How does a binder grip nonpolar side chains that lie scattered among charged ones? That is the problem at this site on a DUF2922 domain-containing protein from an unclassified Veillonella. Its strands, helices and loops offer hydrophobic surface to bury, but the acidic and basic groups alongside need either water or a polar partner.

The target sequence, possibly one domain of the protein, is: MAASTVVKKELHLVFTDTSKEEVNIVVAFPKEGVTKTEIDTVGQLMVEKDVLRGRKDQRLTNFQHGALVTTESTVVE

The starting binder is a nanobody of 120 residues: QVQLQESGGGLVQPGGSLRLSCTASESRIFILYMGWYRQISGKERELVARIYVENGRTDYSDSVKGRFTITRDNTKNTVYLQMNSLKRGDTAVYYCNALFLRGLEPAEIWGQGTQVTVSS

The predicted pose of the binder on its target:
């Protein structure tokens, strides 16, 4: 018998700002099968377009990586 | 397809005010920024104002700073440009612009434009 399972996927993008502190954003609605190339392209775009900032209004300097975070919740029977 | 719906242009006397609005038509997109550019006749399109959706930061061109204010409606994908103390030099076609992600594919889109005419 299959237990009831809820799965949630989020794309977390990680950056460094001018103070070398980590800056994170969660991107909603990632498509299935997103590639490293697509993730890197968006990360670089976000740095170029200055779309978010770190603490004390610090500009982003580098895109570090993206992470697909999957959360599963299973009802215990 | 994502479309931008613009409204609010028209004819006004110098010193007057207008309010432009722009709404993105699709709800399952991640909007990075929205704003306005304008094209004065015979010139290239130039940035007027932009709002960054994640943190609410705004940018203005020097020529409109202090006179124009961009705001966002938190309940919709809508931004407004309040244009006060209008001058003849503000006469232009104003284009709404947005940068967004759909399924992590970036796209930039433009509205059809709305005429603002400041005339004595």
């Amino acid at each position: 018998m299959a237990a009831s399972t809820v799965v949630k996927k989020e794309l977390h993008l990680v950056f460094t700002d001018t103070s070398k502190e980590e800056v994170n954003i969660v991107v909603a609605f990632p498509k299935e099968g997103v590639t490293k190339t697509e993730i890197d392209t968006v990360g670089q775009l976000m740095v170029e377009k200055d779309v978010l900032r770190g603490r004390k209004d610090q500009r982003l300097t580098n895109f570090q990586h993206g992470a697909l975070v999957t959360t599963e919740s299973t009802v215990v029977e | 397809q994502v479309q931008l719906q613009e409204s609010g242009g028209g004819l006004v006397q110098p010193g007057g005010s207008l309010r432009l609005s722009c709404t993105a038509s699709e709800s399952r997109i991640f909007i990075l920024y929205m704003g306005w550019y304008r094209q004065i006749s015979g010139k290239e399109r130039e940035l007027v104002a932009r709002i960054y959706v994640e943190n609410g930061r705004t940018d203005y061109s020097d020529s409109v700073k202090g006179r124009f204010t961009i705001t966002r409606d938190n309940t919709k994908n809508t931004v407004y440009l309040q244009m006060n103390s209008l001058k003849r030099g503000d006469t232009a076609v104003y284009y709404c612009n947005a940068l967004f992600l759909r399924g992590l594919e970036p796209a930039e889109i433009w509205g059809q434009g709305t005429q603002v005419t400041v005339s004595s």

All structures and binding outcomes here are computed predictions, not measurements. Numbering runs sequentially along each chain, without an antibody scheme.

At the start, the binder's first recognition loop, CDR1, lies against target Ile25, Val27, Phe29 and Val51. CDR2 meets the target loop from Asp50 to Arg53, and CDR3 covers the target helix bearing Val42 and Leu45. Every change is in the binder, and each mutant is built on and compared with the baseline, the best design so far.

## Mutant 1: position 108

With Glu108Asp, predicted binding is improved. This CDR3 side chain keeps its charge and loses a methylene, and neither version holds a steady contact with the target. Elsewhere, binder Tyr33 settles against target Val51, so the effect may be indirect. The mutant becomes the baseline.

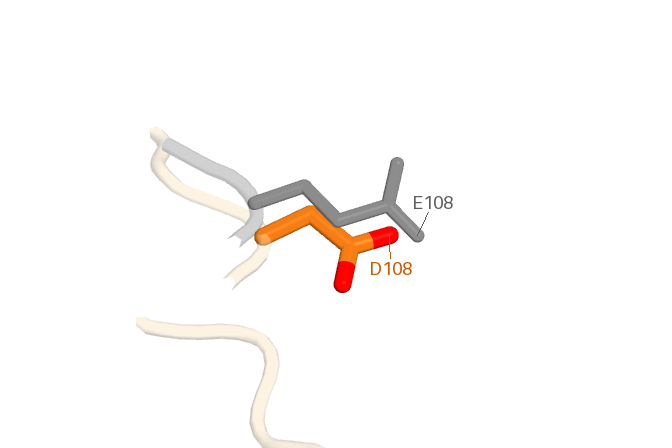
Glu108Asp is shown with the old side chain gray and the new one orange; target residues, blue in close-ups, are too distant to appear. These views use one predicted model apiece and draw its polar contacts as dashes; a bond that most other predictions lack is treated as absent in the text.

## Mutant 2: CDR1 and position 99

Phe30Met + Leu32Pro + Tyr33Ser + Leu99Arg is predicted to bind far worse, and cannot be placed reliably on the target. In the baseline, binder Phe30 covers target Ile25 to Val27, binder Leu32 and Tyr33 share target Val51, and binder Leu99 leans on target Lys49. Disturbing so much packing probably explains the loss, though no single change can be blamed.

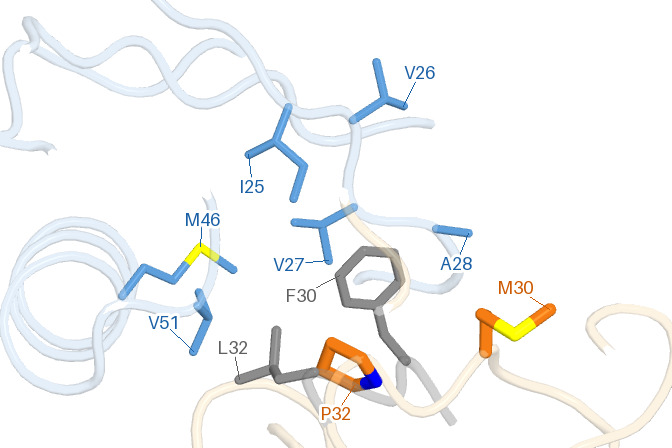
Phe30Met and Leu32Pro are laid onto the baseline pose beside target Ile25 to Ala28, Met46 and Val51.

## Mutant 3: CDR1 and CDR2

Computed binding goes down sharply with Ile29Phe + Leu32Arg + Tyr52Phe + Arg57Leu, and no trustworthy complex emerges. Binder Arg57 normally offers target Asp50 a salt bridge and a hydrogen bond to its backbone, neither of which a leucine side chain can supply. Arginine at binder position 32 also brings charge toward target Val51. Either could contribute.

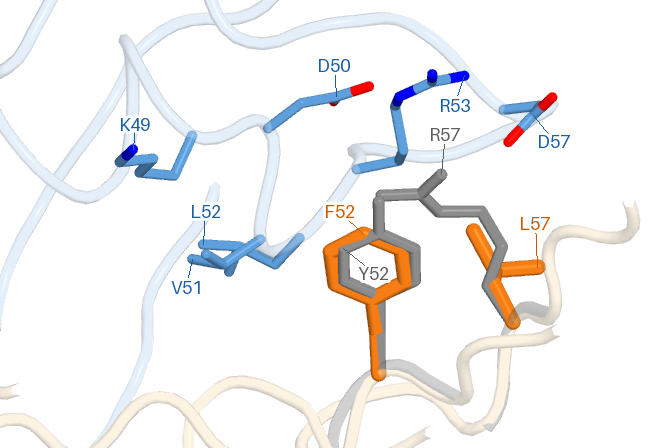
Arg57Leu and Tyr52Phe are overlaid on the baseline pose near target Lys49 to Arg53 and Asp57.

## Mutant 4: positions 53 and 54

Val53Ser + Glu54Gln makes the modelled interaction stronger. Binder residue 53 has no lasting contact in either form. Binder residue 54 leaves target Ile25 to rest on target Leu52 and hydrogen-bond to the backbone of target Arg53. Binder Leu32 also reaches target Met46, while binder Phe30 lets go of target Ile25. A closer hold on the target loop is a plausible reason, and both changes are carried forward.

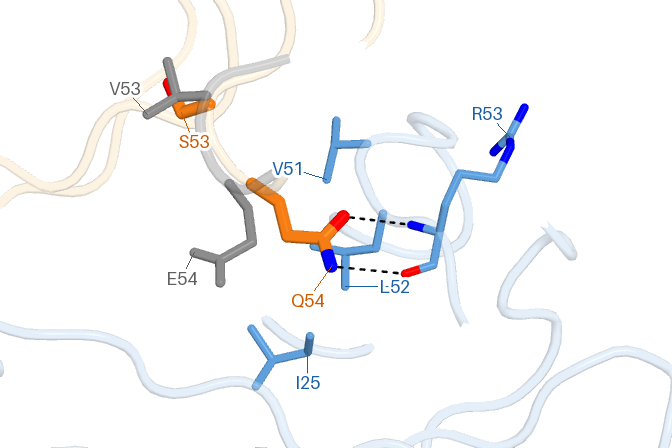
Glu54Gln and Val53Ser appear with target Ile25, Val51, Leu52 and Arg53.

## Mutant 5: position 32

For Leu32Asp, predicted binding is greatly reduced, and the binder's placement becomes uncertain. The leucine nestles against target Met46 and Val51. A carboxylate there would presumably shed water without finding a polar partner. Because this change stands alone, it shows directly that the prediction depends on this position.

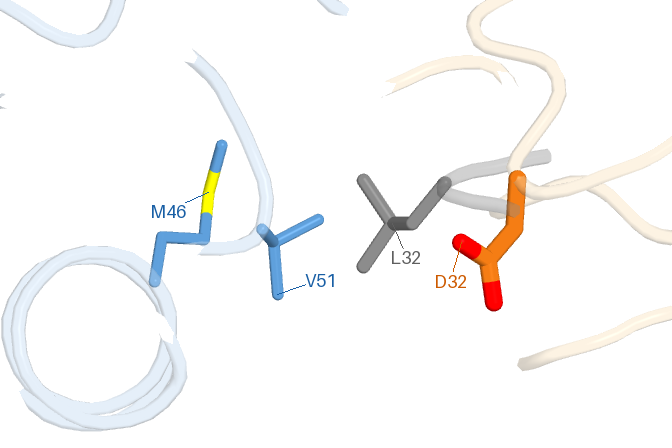
Leu32Asp is shown beside target Met46 and Val51.

## Mutant 6: CDR1 and CDR2

The modelled interaction gets much weaker with Ile29Asp + Tyr33Gln + Tyr52Phe + Arg57Val, and the binder shifts. Its Phe52 spreads across target Val51 to Arg53, but its Val57, now against target Arg53 and Asp57, lacks the hydrogen bond to target Asp50.

Binder Leu32 loses target Val51, and binder Gln54 loses its contacts as neighbouring Asn55 takes over the backbone hydrogen bond. Binder Arg50 also approaches the like charge of target Arg53. The new packing apparently cannot repay these costs.

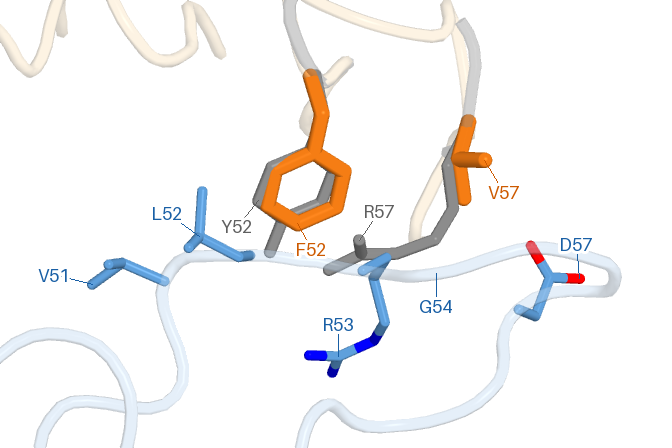
Arg57Val and Tyr52Phe appear near target Val51 to Gly54 and Asp57, with the old binder laid onto the new pose.

## Mutant 7: positions 27 and 28

Ser27Asp + Arg28Ser is predicted to bind worse. Binder Arg28 lies against target Phe29, which binder Ser27 only grazes, and neither replacement keeps a steady contact. Serine is probably too short to cover the ring as arginine does. Binder Leu32 also loses target Met46, although binder Leu104 gains target Glu38 and Ile39.

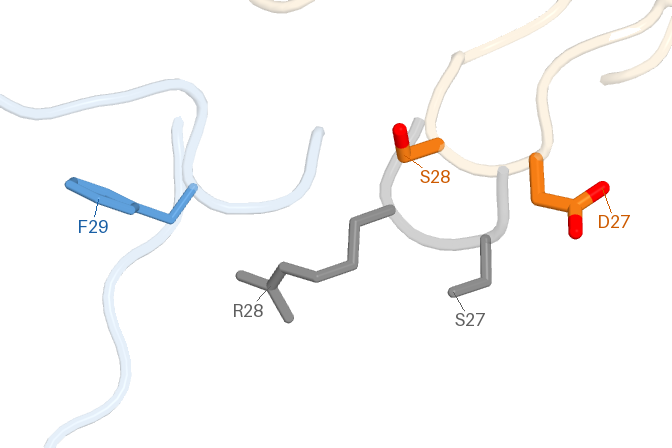
Arg28Ser and Ser27Asp are shown with target Phe29.

## Mutant 8: position 27

Ser27Leu leaves predicted binding essentially unchanged. Leucine, like serine, merely brushes target Phe29, so the added hydrophobic surface seems to go unused. The baseline keeps serine.

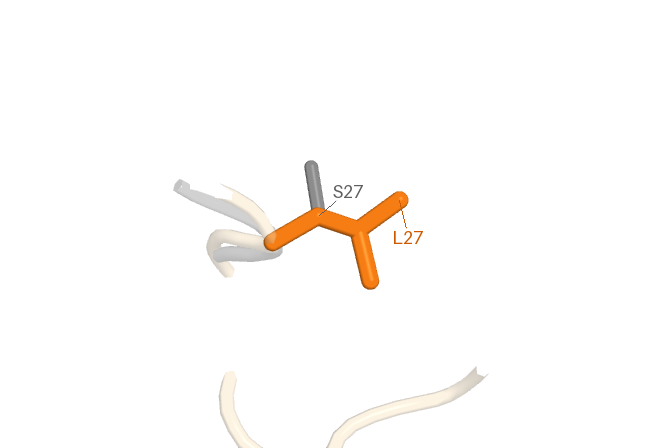
Ser27Leu is shown with no target residue near enough to draw.

## Mutant 9: CDR1 and CDR3

With Leu32Phe + Tyr33Phe + Gly103Lys + Leu104Val, computed binding goes down. The old packing at these positions survives, and binder Phe32 adds target Leu52, binder Lys103 rests against target Lys31, and binder Val104 adds target Pro30. These contacts do not explain the loss. Crowding by the larger ring or repulsion between the lysines is possible, but neither is tested alone.

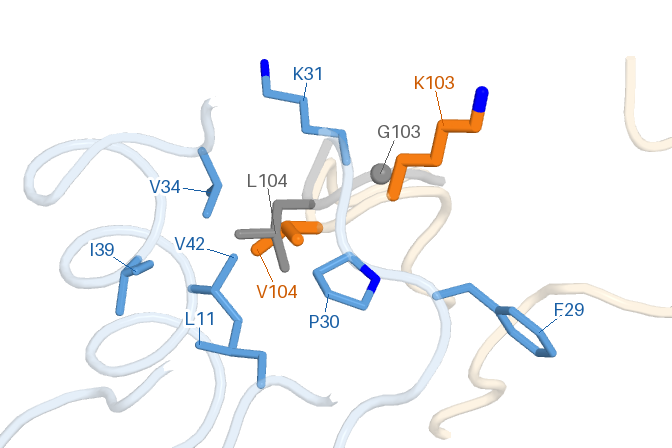
Leu104Val and Gly103Lys appear among target residues including Leu11, Pro30, Lys31, Val34 and Val42.

## Mutant 10: all three loops

Ile29Asn + Gln54Tyr + Leu104Ile + Glu105His greatly reduces predicted binding and leaves no dependable pose. The changes replace binder Gln54, with its hydrogen bond, and alter the branching of binder residue 104, which fits against target Leu11, Val34 and Val42. Removing the charge of binder Glu105 near target Glu38 might relieve repulsion, but any such benefit is hidden in this combination.

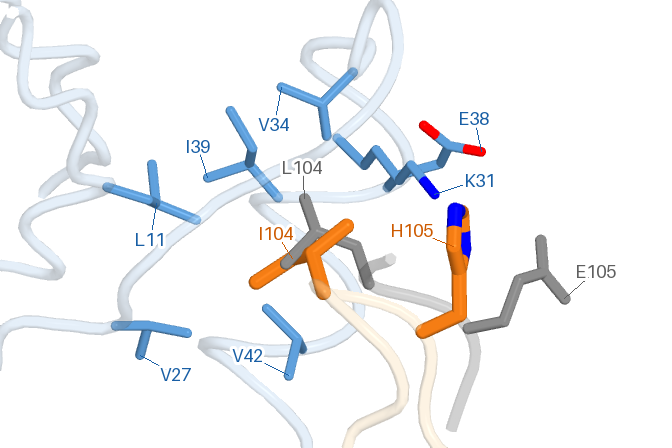
Leu104Ile and Glu105His are laid onto the baseline pose near target Leu11, Val34, Glu38 and Val42.

## Mutant 11: position 53

Computed binding stays about level with Ser53Ile. Neither side chain engages the target steadily, which probably explains why a small polar residue and a branched hydrophobic one serve equally. Serine stays in the baseline.

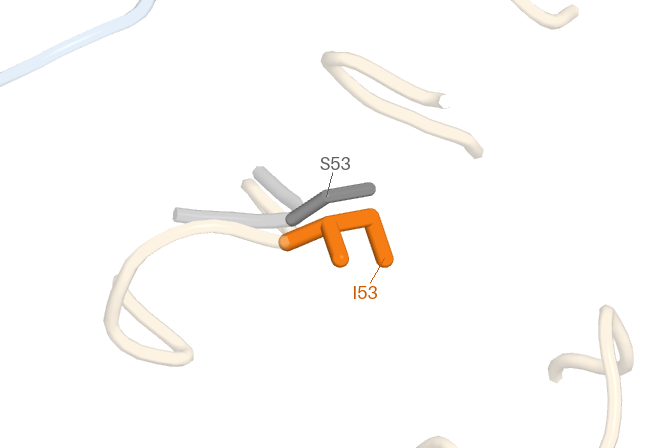
Ser53Ile is shown with no target residue within drawing range.

## Mutant 12: CDR2 and CDR3

Gln54Glu + Asn55Asp + Leu104Val + Ala107Leu is predicted to bind better. Binder Glu54 spans target Ile25 and Leu52. Binder residue 55, previously in only glancing contact, now presses on target Leu52 and takes over the hydrogen bond to the backbone of target Arg53.

Binder Val104 keeps target Val34 and trades target Leu11 and Val42 for Glu38, while binder residue 107 still has no steady partner. The target strand is better covered, with binder Phe30 gaining its Ile25 and Val26, and binder Leu101 its Val27. The benefit may come from this overall refitting, and all four changes enter the baseline.

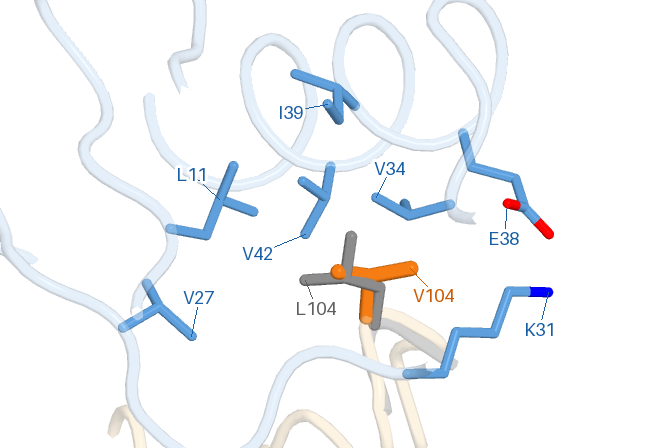
Leu104Val is shown among target residues including Leu11, Val34, Glu38 and Val42.

## Mutant 13: CDR1 and position 54

Arg28Met + Ile29Thr + Phe30Ile + Glu54Val weakens the modelled interaction. Binder residues 28 and 29 lose touch with target Phe29. Where binder Phe30 covers target Ile25 through Ala28, isoleucine reaches only target Val27, suggesting that a broad ring suits this stretch. Binder Val54 keeps the glutamate's partners, but neighbouring Asp55 loses its packing and hydrogen bond.

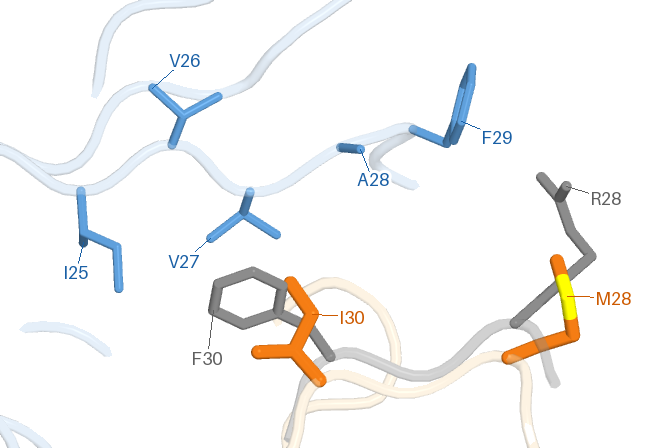
Phe30Ile and Arg28Met appear along target Ile25 to Phe29.

## Mutant 14: position 27

On the present baseline, Ser27Leu is predicted to bind about equally well. Both side chains only skim target Phe29, as expected of a position on the rim, and the change is not kept.

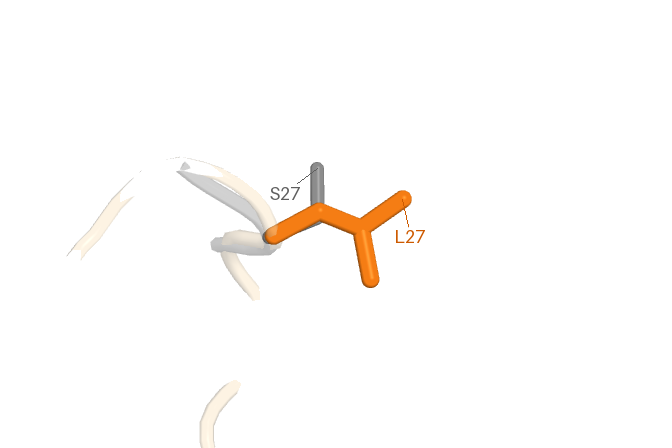
Ser27Leu is shown without target residues, none being close enough.

## Mutant 15: position 55

Predicted binding is reduced by Asp55Glu. The charge is the same, yet the packing against target Leu52 and the hydrogen bond to target Arg53 both disappear. Binder Phe30 also loses target Ile25, Val26 and Ala28. One extra methylene appears to spoil the local fit and disturb a neighbouring loop.

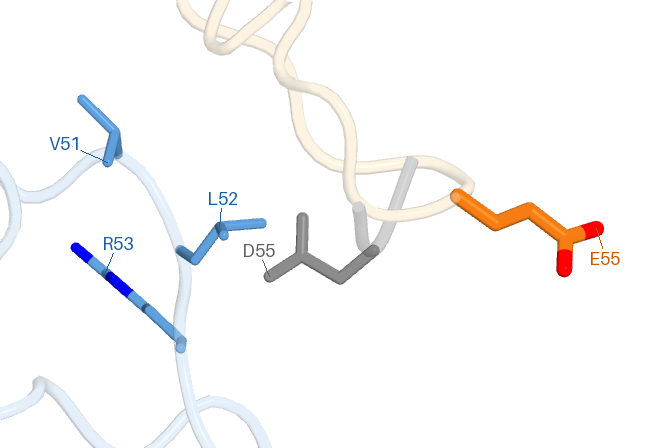
Asp55Glu is shown beside target Val51, Leu52 and Arg53.

## Mutant 16: all three loops

With Tyr33His + Glu54Lys + Leu99Phe + Gly103Tyr, computed binding goes down steeply. Binder Lys54 keeps target Ile25, but both it and binder Asp55 lose target Leu52, and binder Phe30 loses target Ala28. Binder Phe99 leaves target Lys49 to join binder His33 on target Val51, while binder Tyr103 meets target Lys31. Charge reversal in CDR2 may contribute, but these modest shifts do not fully explain so large a loss.

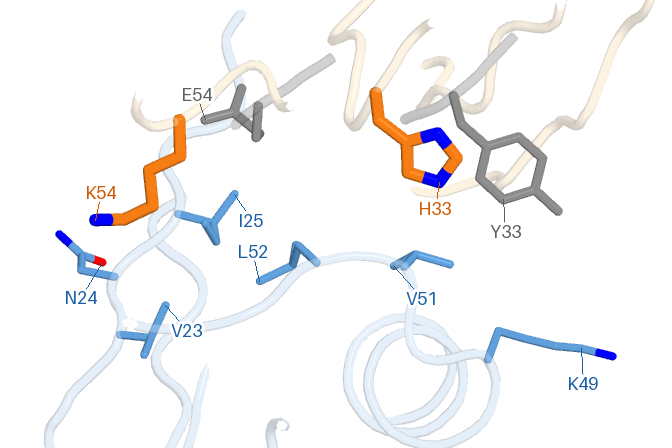
Glu54Lys and Tyr33His appear with target residues including Ile25, Lys49, Val51 and Leu52.

## What the predictions favor

The best design is mutant 12, which is predicted to bind far better than the start and has a confidently modelled interface. It carries Val53Ser + Asn55Asp + Leu104Val + Ala107Leu + Glu108Asp, with position 54 back at glutamate.

Its sequence is: QVQLQESGGGLVQPGGSLRLSCTASESRIFILYMGWYRQISGKERELVARIYSEDGRTDYSDSVKGRFTITRDNTKNTVYLQMNSLKRGDTAVYYCNALFLRGVEPLDIWGQGTQVTVSS

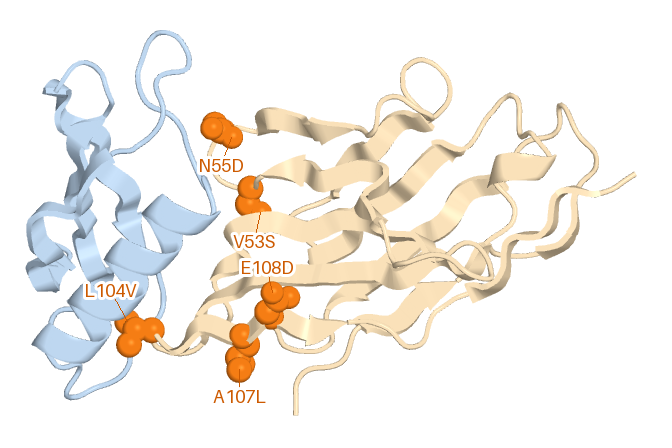
The final complex shows the target in pale blue, the binder in pale orange, and side chains that differ from the start as orange spheres.

The predictions favor a hydrophobic centre on the binder: an aromatic ring at 30 across target Ile25 to Ala28, and leucine at 32 against target Met46 and Val51, with binder Tyr52 alongside. CDR3 extends this surface through Leu99, Leu101, Val104 and Pro106, which line the target helix from Glu38 to Lys49.

Around that centre, the favored binder has Arg28 over target Phe29, Glu54 across target Ile25 and Leu52, a short Asp55 at the backbone of target Arg53, and Arg57 paired with target Asp50. Of these contact residues, only binder Leu32 and Asp55 are supported by single changes; the rest are inferred from contacts and combined changes. Binder positions 27 and 53 tolerate larger hydrophobic residues without gain, and aspartate is preferred to glutamate at 108 despite making no steady contact.

The predictions argue against charge at binder position 32 and against lengthening Asp55 to glutamate. Less certainly, they disfavor removing the ring at 30 or the arginines at 28 and 57. Added contacts alone do not ensure better predicted binding.